# Minibinder design against a Leptospirillum LRV protein

The target is the LRV FeS4 cluster domain-containing protein from Leptospirillum.

Target sequence: MKNQKTDRSFRIDSPVSPLPSGGNVSCQNECASCPVFPFRMETLCDPGRSCVRTTYARHIERFFRTNPSWAERFWQDPYFEVRAIVTRYLPQKILKRLIEDPDETVRMNVALFMESRDLIRMIADPDREVRIRVAARIPVSLLPMMLFDPDYYVRLQVALRVRPDSLFSLMEDSDAEVRRVVAARIPSPHHLKLKDDPDPLVRIAVLERLSPELWMDATEDNDIRVRFWLAERALGTVLLKMAADPDSFIKDIANGRLKQLETASERVAS

Starting binder: MDEIIKKLKKIIEKIEKNKGNFDPREAMKALAKIVLKMMNDNDGDEFSEKLEEIVSEFIKEIMKEIQKRI

Computed backbone of the complex, before any changes:
């Protein structure tokens, strides 16, 4: 079966639109059945530019930007792009009816524009992109309900926003980016439980919260990234230790900094 | 709303009584299932606000138990 009208009249893949605009009926069968047609003068319908009966999202967006009050007539449109686009103009009562829309793009837009308290209704959405948007906007008081989401990026959004005293369940998260956020945000001194984490960036996050005089043990870290981090920031005896590091790159950084600090001290003392 | 509170408390009590071991992961999953079921049966802004307040209190209890286990 062939779909002639939709096969590509709405794909903008050429420099020139094949359909005229400007007051003529250019797609007569679609316009004749369109609920906007009786009002085409008031709504400034412009086939090929601003239209609800196109597959081209930019034209649909333009129509509803110009005519936001028409959104309430199209929230049940069979085309998902229309339903998704109108979500930003819909009252909350109607938006709530789209929570279980079959299309994930529609549901993602519902999660963007629905009142944040009502996002609790979407925490178990099957689509990760929907749940990511929920975790970014749901009230912090409810955010712990998403702590155990199977998707690491959802848990990362949770870890970034949840109250610090709720981070304990994520200390042994399988994802290192999640554990890094935990190390940065969990109440002191619990971050110290991550000082020996297998991921060097998690260990650096712990060091960032330690007093520099406690960095000496990290000079023995097996990962060059940790030792590099120290060589760039350490002072005193820790920096001296880094100047004897077995890695020549680390040694050069530490010795260069020692020379700069010595020169600066001589300049001031003089 | 009172019926919703009773259902939530009963489920949490059942989980807490299981062999004396409280599993906060399962408690949070059970809470989410109850909330979703009740939201499917109910609508309205007043319901959503009251539900958030109730759920928030149960979350606080679950988080306390999580902290104890860690």
């Amino acid at each position: 079966m062939k779909n002639q009208k939709t096969d590509r009249s709405f794909r903008i893949d050429s420099p020139v639109s094949p359909l005229p605009s400007g007051g003529n009926v250019s797609c007569q069968n679609e316009c004749a059945s369109c609920p906007v047609f009786p009002f085409r003068m008031e709504t400034l319908c412009d086939p090929g530019r601003s239209c609800v009966r196109t597959t081209y999202a930019r034209h649909i967006e333009r129509f509803f930007r110009t005519n936001p009050s028409w959104a309430e007539r199209f929230w049940q449109d069979p085309y998902f792009e229309v339903r998704a686009i109108v979500t930003r103009y819909l009252p909350q009562k109607i938006l709530k009816r789209l929570i279980e829309d079959p299309d994930e793009t529609v549901r993602m837009n519902v999660a963007l524009f629905m009142e944040s308290r009502d996002l609790i209704r979407m925490i178990a959405d099957p689509d990760r992109e929907v749940r990511i948007r929920v975790a970014a906007r749901i009230p912090v008081s409810l955010l712990p309900m998403m702590l155990f989401d199977p998707d690491y990026y959802v848990r990362l959004q949770v870890a970034l926003r949840v109250r610090p005293d709720s981070l304990f369940s994520l200390m042994e998260d399988s994802d290192a980016e999640v554990r890094r956020v935990v190390a940065a945000r969990i109440p002191s001194p619990h971050h110290l439980k991550l000082k020996d984490d297998p991921d060097p960036l998690v260990r650096i996050a712990v060091l960032e919260r330690l007093s520099p005089e406690l960095w000496m043990d990290a000079t023995e870290d097996n990962d060059i990234r940790v030792r590099f981090w120290l060589a760039e920031r350490a002072l005193g005896t820790v920096l001296l230790k880094m100047a004897a590091d077995p890695d020549s790159f680390i040694k050069d950084i530490a010795n260069g900094r020692l020379k700069q600090l010595e020169t600066a001290s001589e300049r001031v003392a003089s | 709303m009172d019926e919703i509170i009773k259902k939530l408390k009963k489920i949490i009590e059942k989980i807490e009584k299981n062999k004396g071991n409280f599993d906060p992961r399962e408690a949070m999953k059970a809470l989410a299932k109850i909330v979703l079921k009740m939201m499917n049966d109910n609508d309205g802004d007043e319901f959503s606000e009251k539900l958030e307040e109730i759920v928030s209190e149960f979350i606080k209890e679950i988080m306390k138990e999580i902290q104890k286990r860690i």

All structures, and all gains, losses and ties in binding, are computed rather than measured.

Design 1. Two mutations fall in binder helix 3: valine 55 to tryptophan and glutamine 67 to asparagine. Val55 rests on target Leu142, and Gln67 on target Phe168. With both introduced, binding is predicted to weaken relative to the starting binder, which remains the incumbent. Trp55 meets target Met145 instead, Asn67 only grazes Phe168, and binder Glu52 also leaves Leu142. The indole may be too bulky, though either mutation could be responsible.

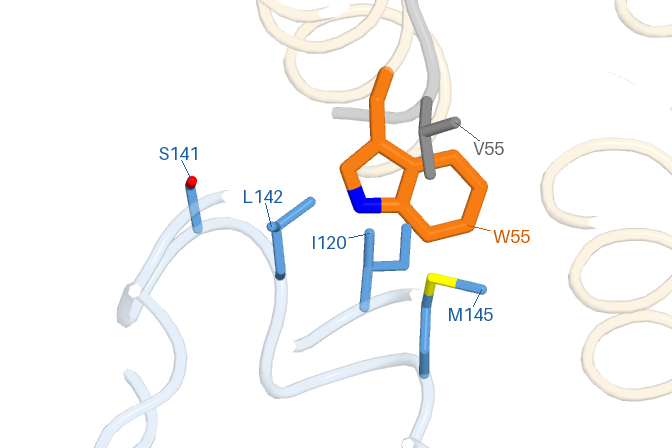
Valine 55 to tryptophan near target Leu142 and Met145, with the old side chain gray, the new one orange and target residues blue. These views use one predicted model apiece and draw its polar contacts as dashes; some don't hold up in repeat predictions, and the text doesn't count them.

Design 2. Arginine 25 to leucine alters a residue in binder helix 2 that lies against target Phe148. The predicted result is a looser binder than the incumbent, and it is dropped. Leu25 still touches Phe148, so the contacts do not explain the loss. Arginine's long, charged side chain may suit the aromatic ring better.

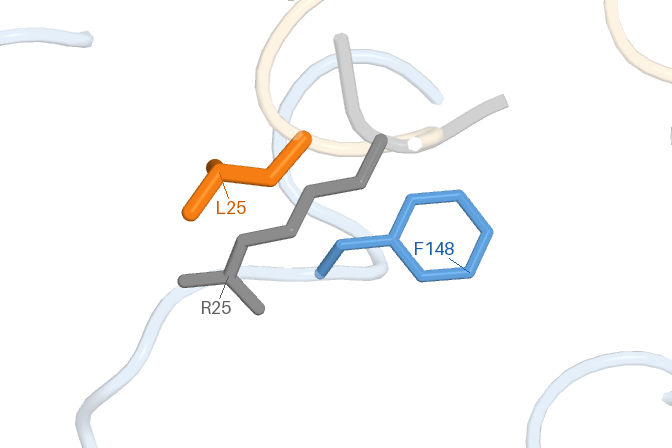
Arginine 25 to leucine beside target Phe148, with the old binder overlaid on the new pose.

Design 3. Methionine 63 to phenylalanine and isoleucine 66 to leucine both sit in helix 3. Met63 contacts target Pro144, Leu147 and Ser166, while Ile66 contacts Phe148 and Ser169. Compared with the incumbent, the pair gives looser predicted binding and is discarded. Both new side chains merely brush target Ser169, and binder Met28 and Ile59 lose contacts too. The pair seems to fit poorly despite staying hydrophobic.

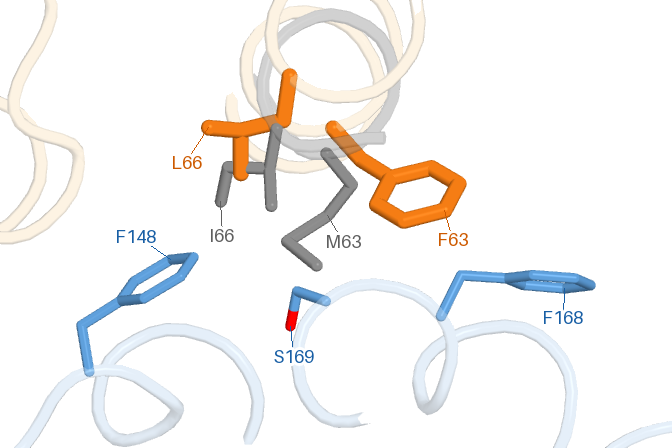
Methionine 63 to phenylalanine and isoleucine 66 to leucine near target Phe148, Phe168 and Ser169, with the old binder overlaid on the new pose.

Design 4. Glutamate 49 to lysine reverses a charge in helix 3, where Glu49 leans on target Arg117. The variant is predicted to keep about the same affinity, so the incumbent stands. Lys49 leans on Arg117 too, which suggests that this contact depends little on charge.

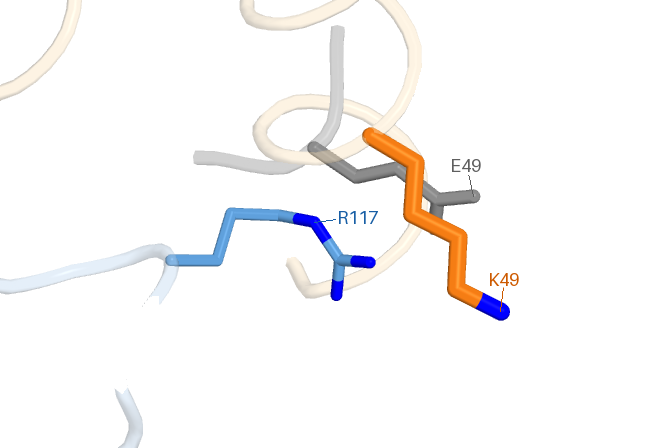
Glutamate 49 to lysine beside target Arg117.

Design 5. Methionine 28 to leucine, in helix 2, comes with isoleucine 59 to leucine, in helix 3. Both original residues touch target Pro144 and Met145; Met28 also reaches Phe148, and Ile59 reaches Leu142. After these mutations, the modelled binder holds on about as tightly as the incumbent, which stays. Leu28 gives up Pro144, while Leu59 keeps all of isoleucine's partners. The hydrophobic patch probably remains similarly covered.

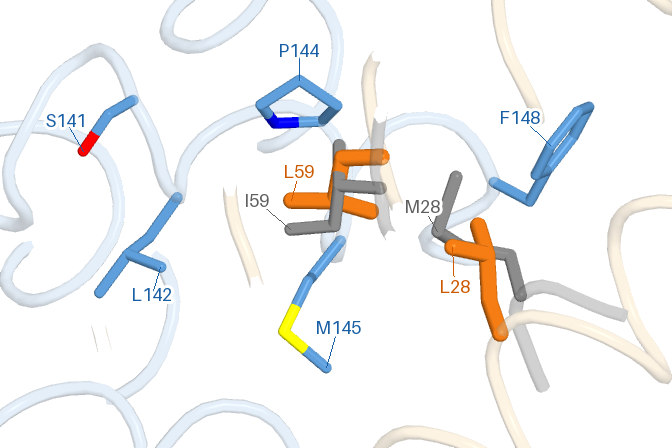
Methionine 28 to leucine and isoleucine 59 to leucine around target Leu142, Pro144, Met145 and Phe148.

Design 6. Glycine 44 to alanine is paired with glutamate 52 to tyrosine. Gly44, in a loop, has no steady target contact. Glu52, in helix 3, forms a salt bridge with target Arg117, hydrogen-bonds to Ser141 and touches Pro139 and Leu142. With both in place, binding is expected to stay about the same, and neither is kept. Ala44 remains off the target. Tyr52 preserves the packing and hydrogen bond, while binder Glu49 takes over the salt bridge, perhaps compensating.

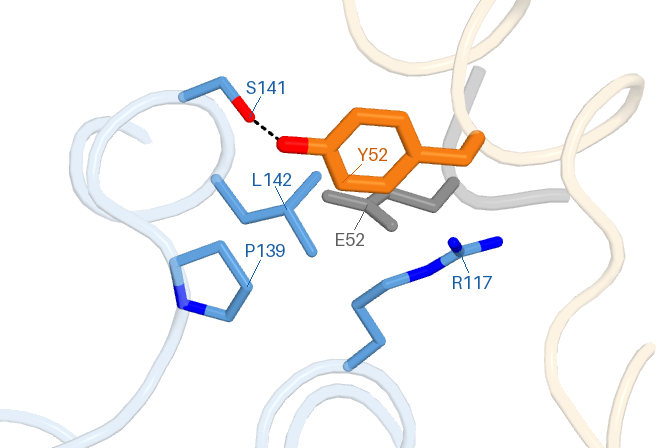
Glutamate 52 to tyrosine among target Arg117, Pro139, Ser141 and Leu142.

Design 7. Alanine 32 to lysine lengthens a helix 2 residue that scarcely reaches target Ile123 and Met145. This design is predicted to bind more tightly and becomes the incumbent. Lys32 packs against both residues, probably filling spare room with its hydrocarbon stem. The binder's loop also engages: Asp45 gains a backbone hydrogen bond with target Arg121, and Phe47 gains one with Asp118 while settling against Arg117.

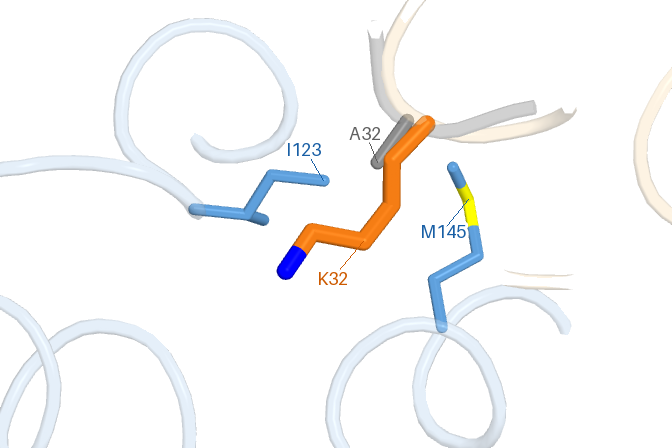
Alanine 32 to lysine beside target Ile123 and Met145.

Design 8. Methionine 28 to histidine puts a polar ring where methionine meets target Pro144, Met145 and Phe148. Set against the Lys32 incumbent, it produces roughly equivalent predicted binding and is not adopted. His28 hydrogen-bonds to the backbone of Pro144 and Met145 and still packs against Met145 and Phe148. However, binder Ile59 loses touch with target Leu142, which may cancel the benefit.

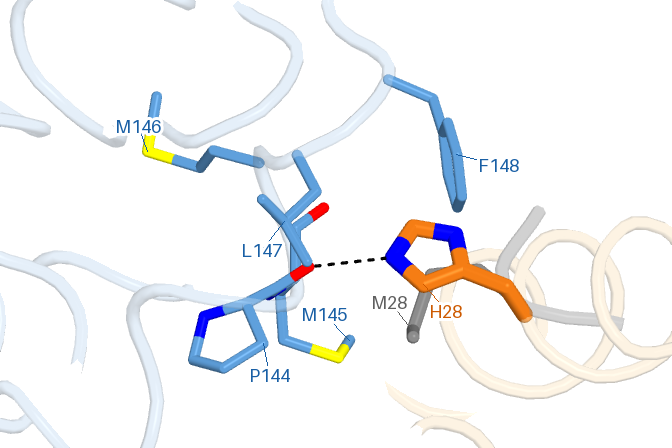
Methionine 28 to histidine near target Pro144, Met145 and Phe148.

Design 9. Methionine 28 to histidine now comes with isoleucine 59 to leucine, replacing both hydrophobic residues that flank target Pro144 and Met145. The variant gains predicted affinity and becomes the incumbent, carrying Lys32 forward. His28 makes the same backbone hydrogen bonds, Leu59 holds target Leu142 as well as Pro144 and Met145, and binder Asn42 adds a backbone hydrogen bond with target Arg121. Since histidine alone is computed to be neutral, leucine appears to help in this setting, perhaps because its branching fits better beside the ring.

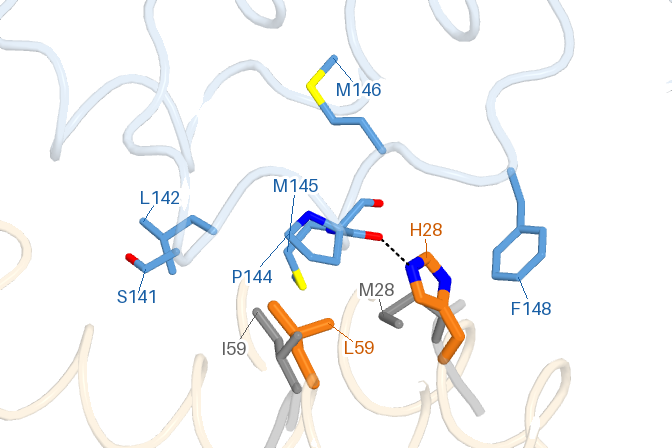
Methionine 28 to histidine and isoleucine 59 to leucine around target Leu142, Pro144, Met145 and Phe148.

Design 10. Valine 55 to threonine swaps a methyl for a hydroxyl in the side chain resting on target Leu142. After this mutation, the binder is predicted to hold on more loosely than the incumbent, so valine stays. Thr55 touches Leu142 and Met145, but binder Asp45 and Phe47 lose their backbone hydrogen bonds with the target. A hydroxyl is probably costly to bury among these nonpolar neighbors.

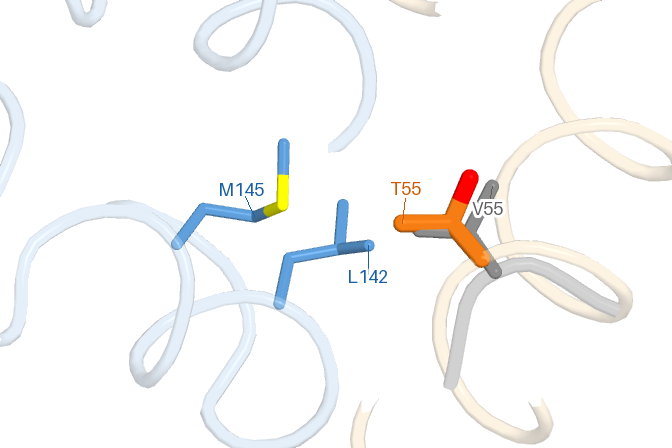
Valine 55 to threonine beside target Leu142 and Met145.

Design 11. Leucine 59 to glutamate puts a charge on the residue covering target Leu142, Pro144 and Met145. If it is introduced, binding is expected to weaken, and the incumbent is retained. The pose shifts: Glu59 keeps only Pro144 and hydrogen-bonds to target Ser166, while binder His28 loses its bonds to the target backbone. The carboxylate likely favors a polar partner over the hydrophobic patch.

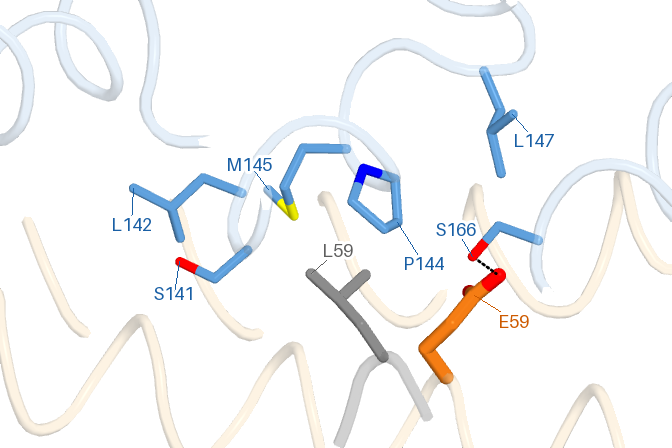
Leucine 59 to glutamate near target Leu142, Pro144, Met145 and Ser166.

Design 12. Phenylalanine 47 to tryptophan enlarges a loop residue that nestles against target Arg117, Ile120 and Leu142 and has a backbone hydrogen bond with Asp118. The design is computed to be a looser binder than the incumbent and is set aside. Trp47 makes no steady target contact, and binder Leu36 and Asn42 both let go of target Arg121. The larger ring apparently does not fit and unsettles the loop.

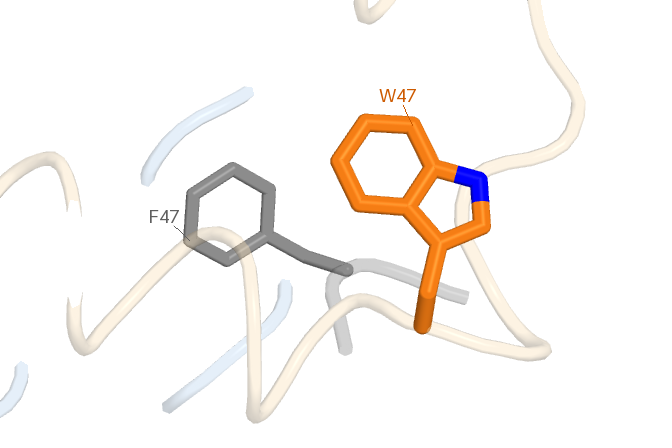
Phenylalanine 47 to tryptophan, with the old binder overlaid on the new pose.

Design 13. Leucine 36 to phenylalanine changes a helix 2 residue lying on target Arg121 and Ile123. Relative to the incumbent, it gives looser modelled binding and is not kept. Phe36 has no lasting contact with the target, and a new backbone hydrogen bond between binder Gly44 and target Lys96 evidently falls short of compensating. The flat ring may be unable to sit where leucine does.

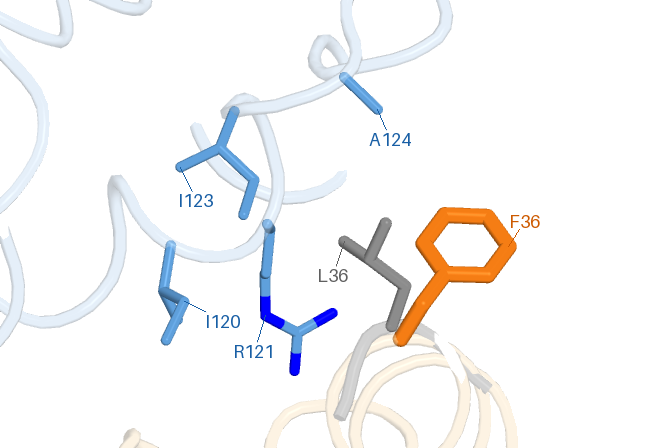
Leucine 36 to phenylalanine near target Arg121 and Ile123.

Design 14. Glutamate 46 to aspartate accompanies leucine 59 to phenylalanine. Glu46, in the loop, skims target Lys96, Asp118 and Arg121, while Leu59 covers Leu142, Pro144 and Met145. The variant loses predicted affinity, leaving the incumbent in place. Asp46 makes no steady contact, Phe59 trades Leu142 for Leu147, and binder His28 loses its hydrogen bond to Pro144. Crowding by the ring is plausible, but the two mutations cannot be separated.

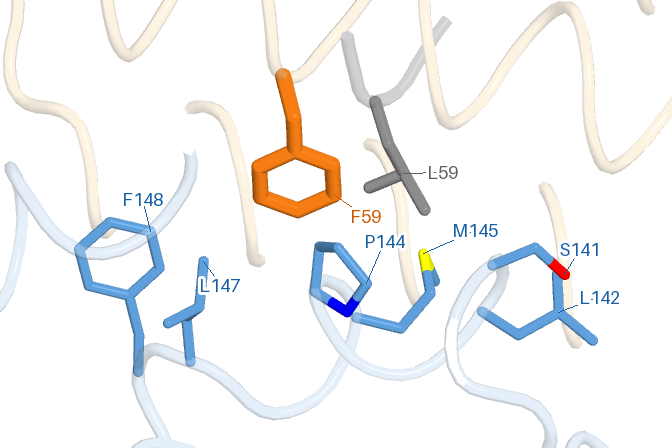
Leucine 59 to phenylalanine among target Leu142, Pro144, Met145 and Leu147.

Design 15. Glutamine 67 to lysine and isoleucine 70 to alanine alter the binder's C-terminal end, where both residues touch target Phe168. Afterwards, the binder is expected to hold on about as tightly as the incumbent, which stays. Lys67 and Ala70 both still reach Phe168, suggesting that this edge of the interface accepts varied side chains.

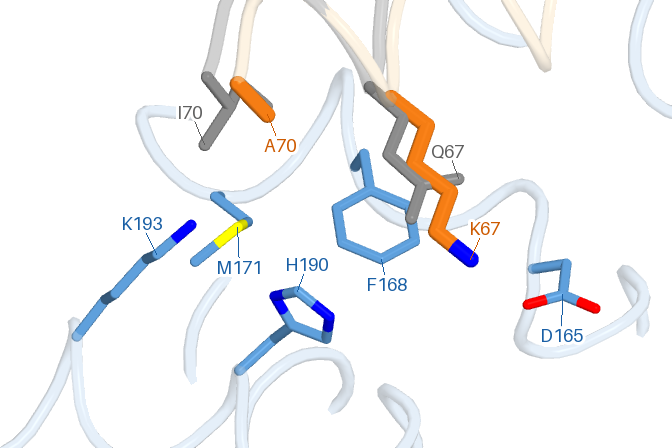
Glutamine 67 to lysine and isoleucine 70 to alanine near target Phe168 and Met171.

Design 16. Serine 48 to phenylalanine is combined with glutamate 52 to isoleucine. Ser48, in the loop, grazes target Arg117; Glu52 has a salt bridge with Arg117, a hydrogen bond to Ser141 and contact with Leu142. With both introduced, binding is predicted to weaken sharply, and they are discarded. Phe48 spreads over target Arg117, Asp118, Ile120 and Arg121, while binder Phe47 loses Arg117. Ile52 keeps only Leu142, although binder Glu49 picks up the salt bridge. A disturbed loop and the missing Ser141 bond may both contribute.

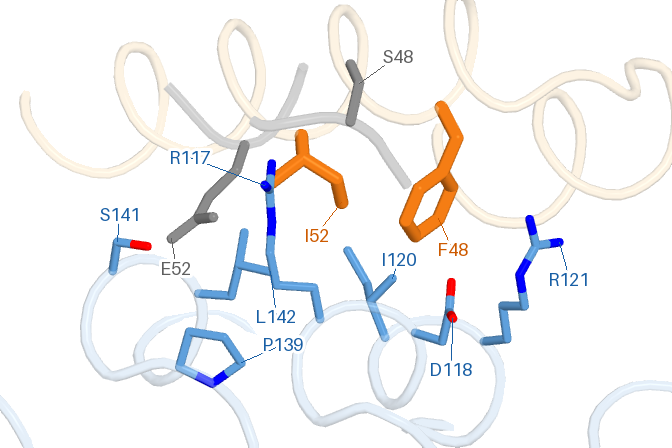
Serine 48 to phenylalanine and glutamate 52 to isoleucine near target Arg117, Asp118, Arg121, Ser141 and Leu142.

The best binder overall is design 9, with His28, Lys32 and Leu59. Its interface is confidently modelled, and it is predicted to bind far more tightly than the starting binder.

Final binder: MDEIIKKLKKIIEKIEKNKGNFDPREAHKALKKIVLKMMNDNDGDEFSEKLEEIVSEFLKEIMKEIQKRI

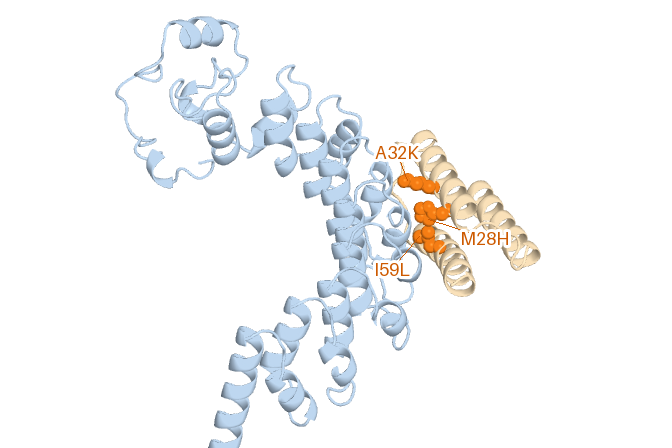
The whole final complex, with the target pale blue, the binder pale orange and side chains that differ from the start as orange spheres.

The predictions favor close, moderately sized packing on the target's hydrophobic patch of Leu142, Pro144 and Met145. That means valine at binder position 55 and leucine at 59, paired with a histidine at 28 that bonds to the target backbone. Position 32 benefits from lysine's reach toward target Ile123 and Met145. Arg25 is preferred over leucine against target Phe148, and Met63 with Ile66 over the pair tried there.

Around target Arg117 to Arg121, the models favor binder Leu36 and Phe47, with a loop free to make backbone hydrogen bonds. Position 52 appears to suit a side chain that can hydrogen-bond to target Ser141. Binder positions 49, 67 and 70 look more tolerant.

The predictions argue against polar or charged groups at binder positions 55 and 59, and against larger rings at 36 and 47. Aromatics at 48, 55, 59 and 63 also look risky, though each is tested only alongside another mutation.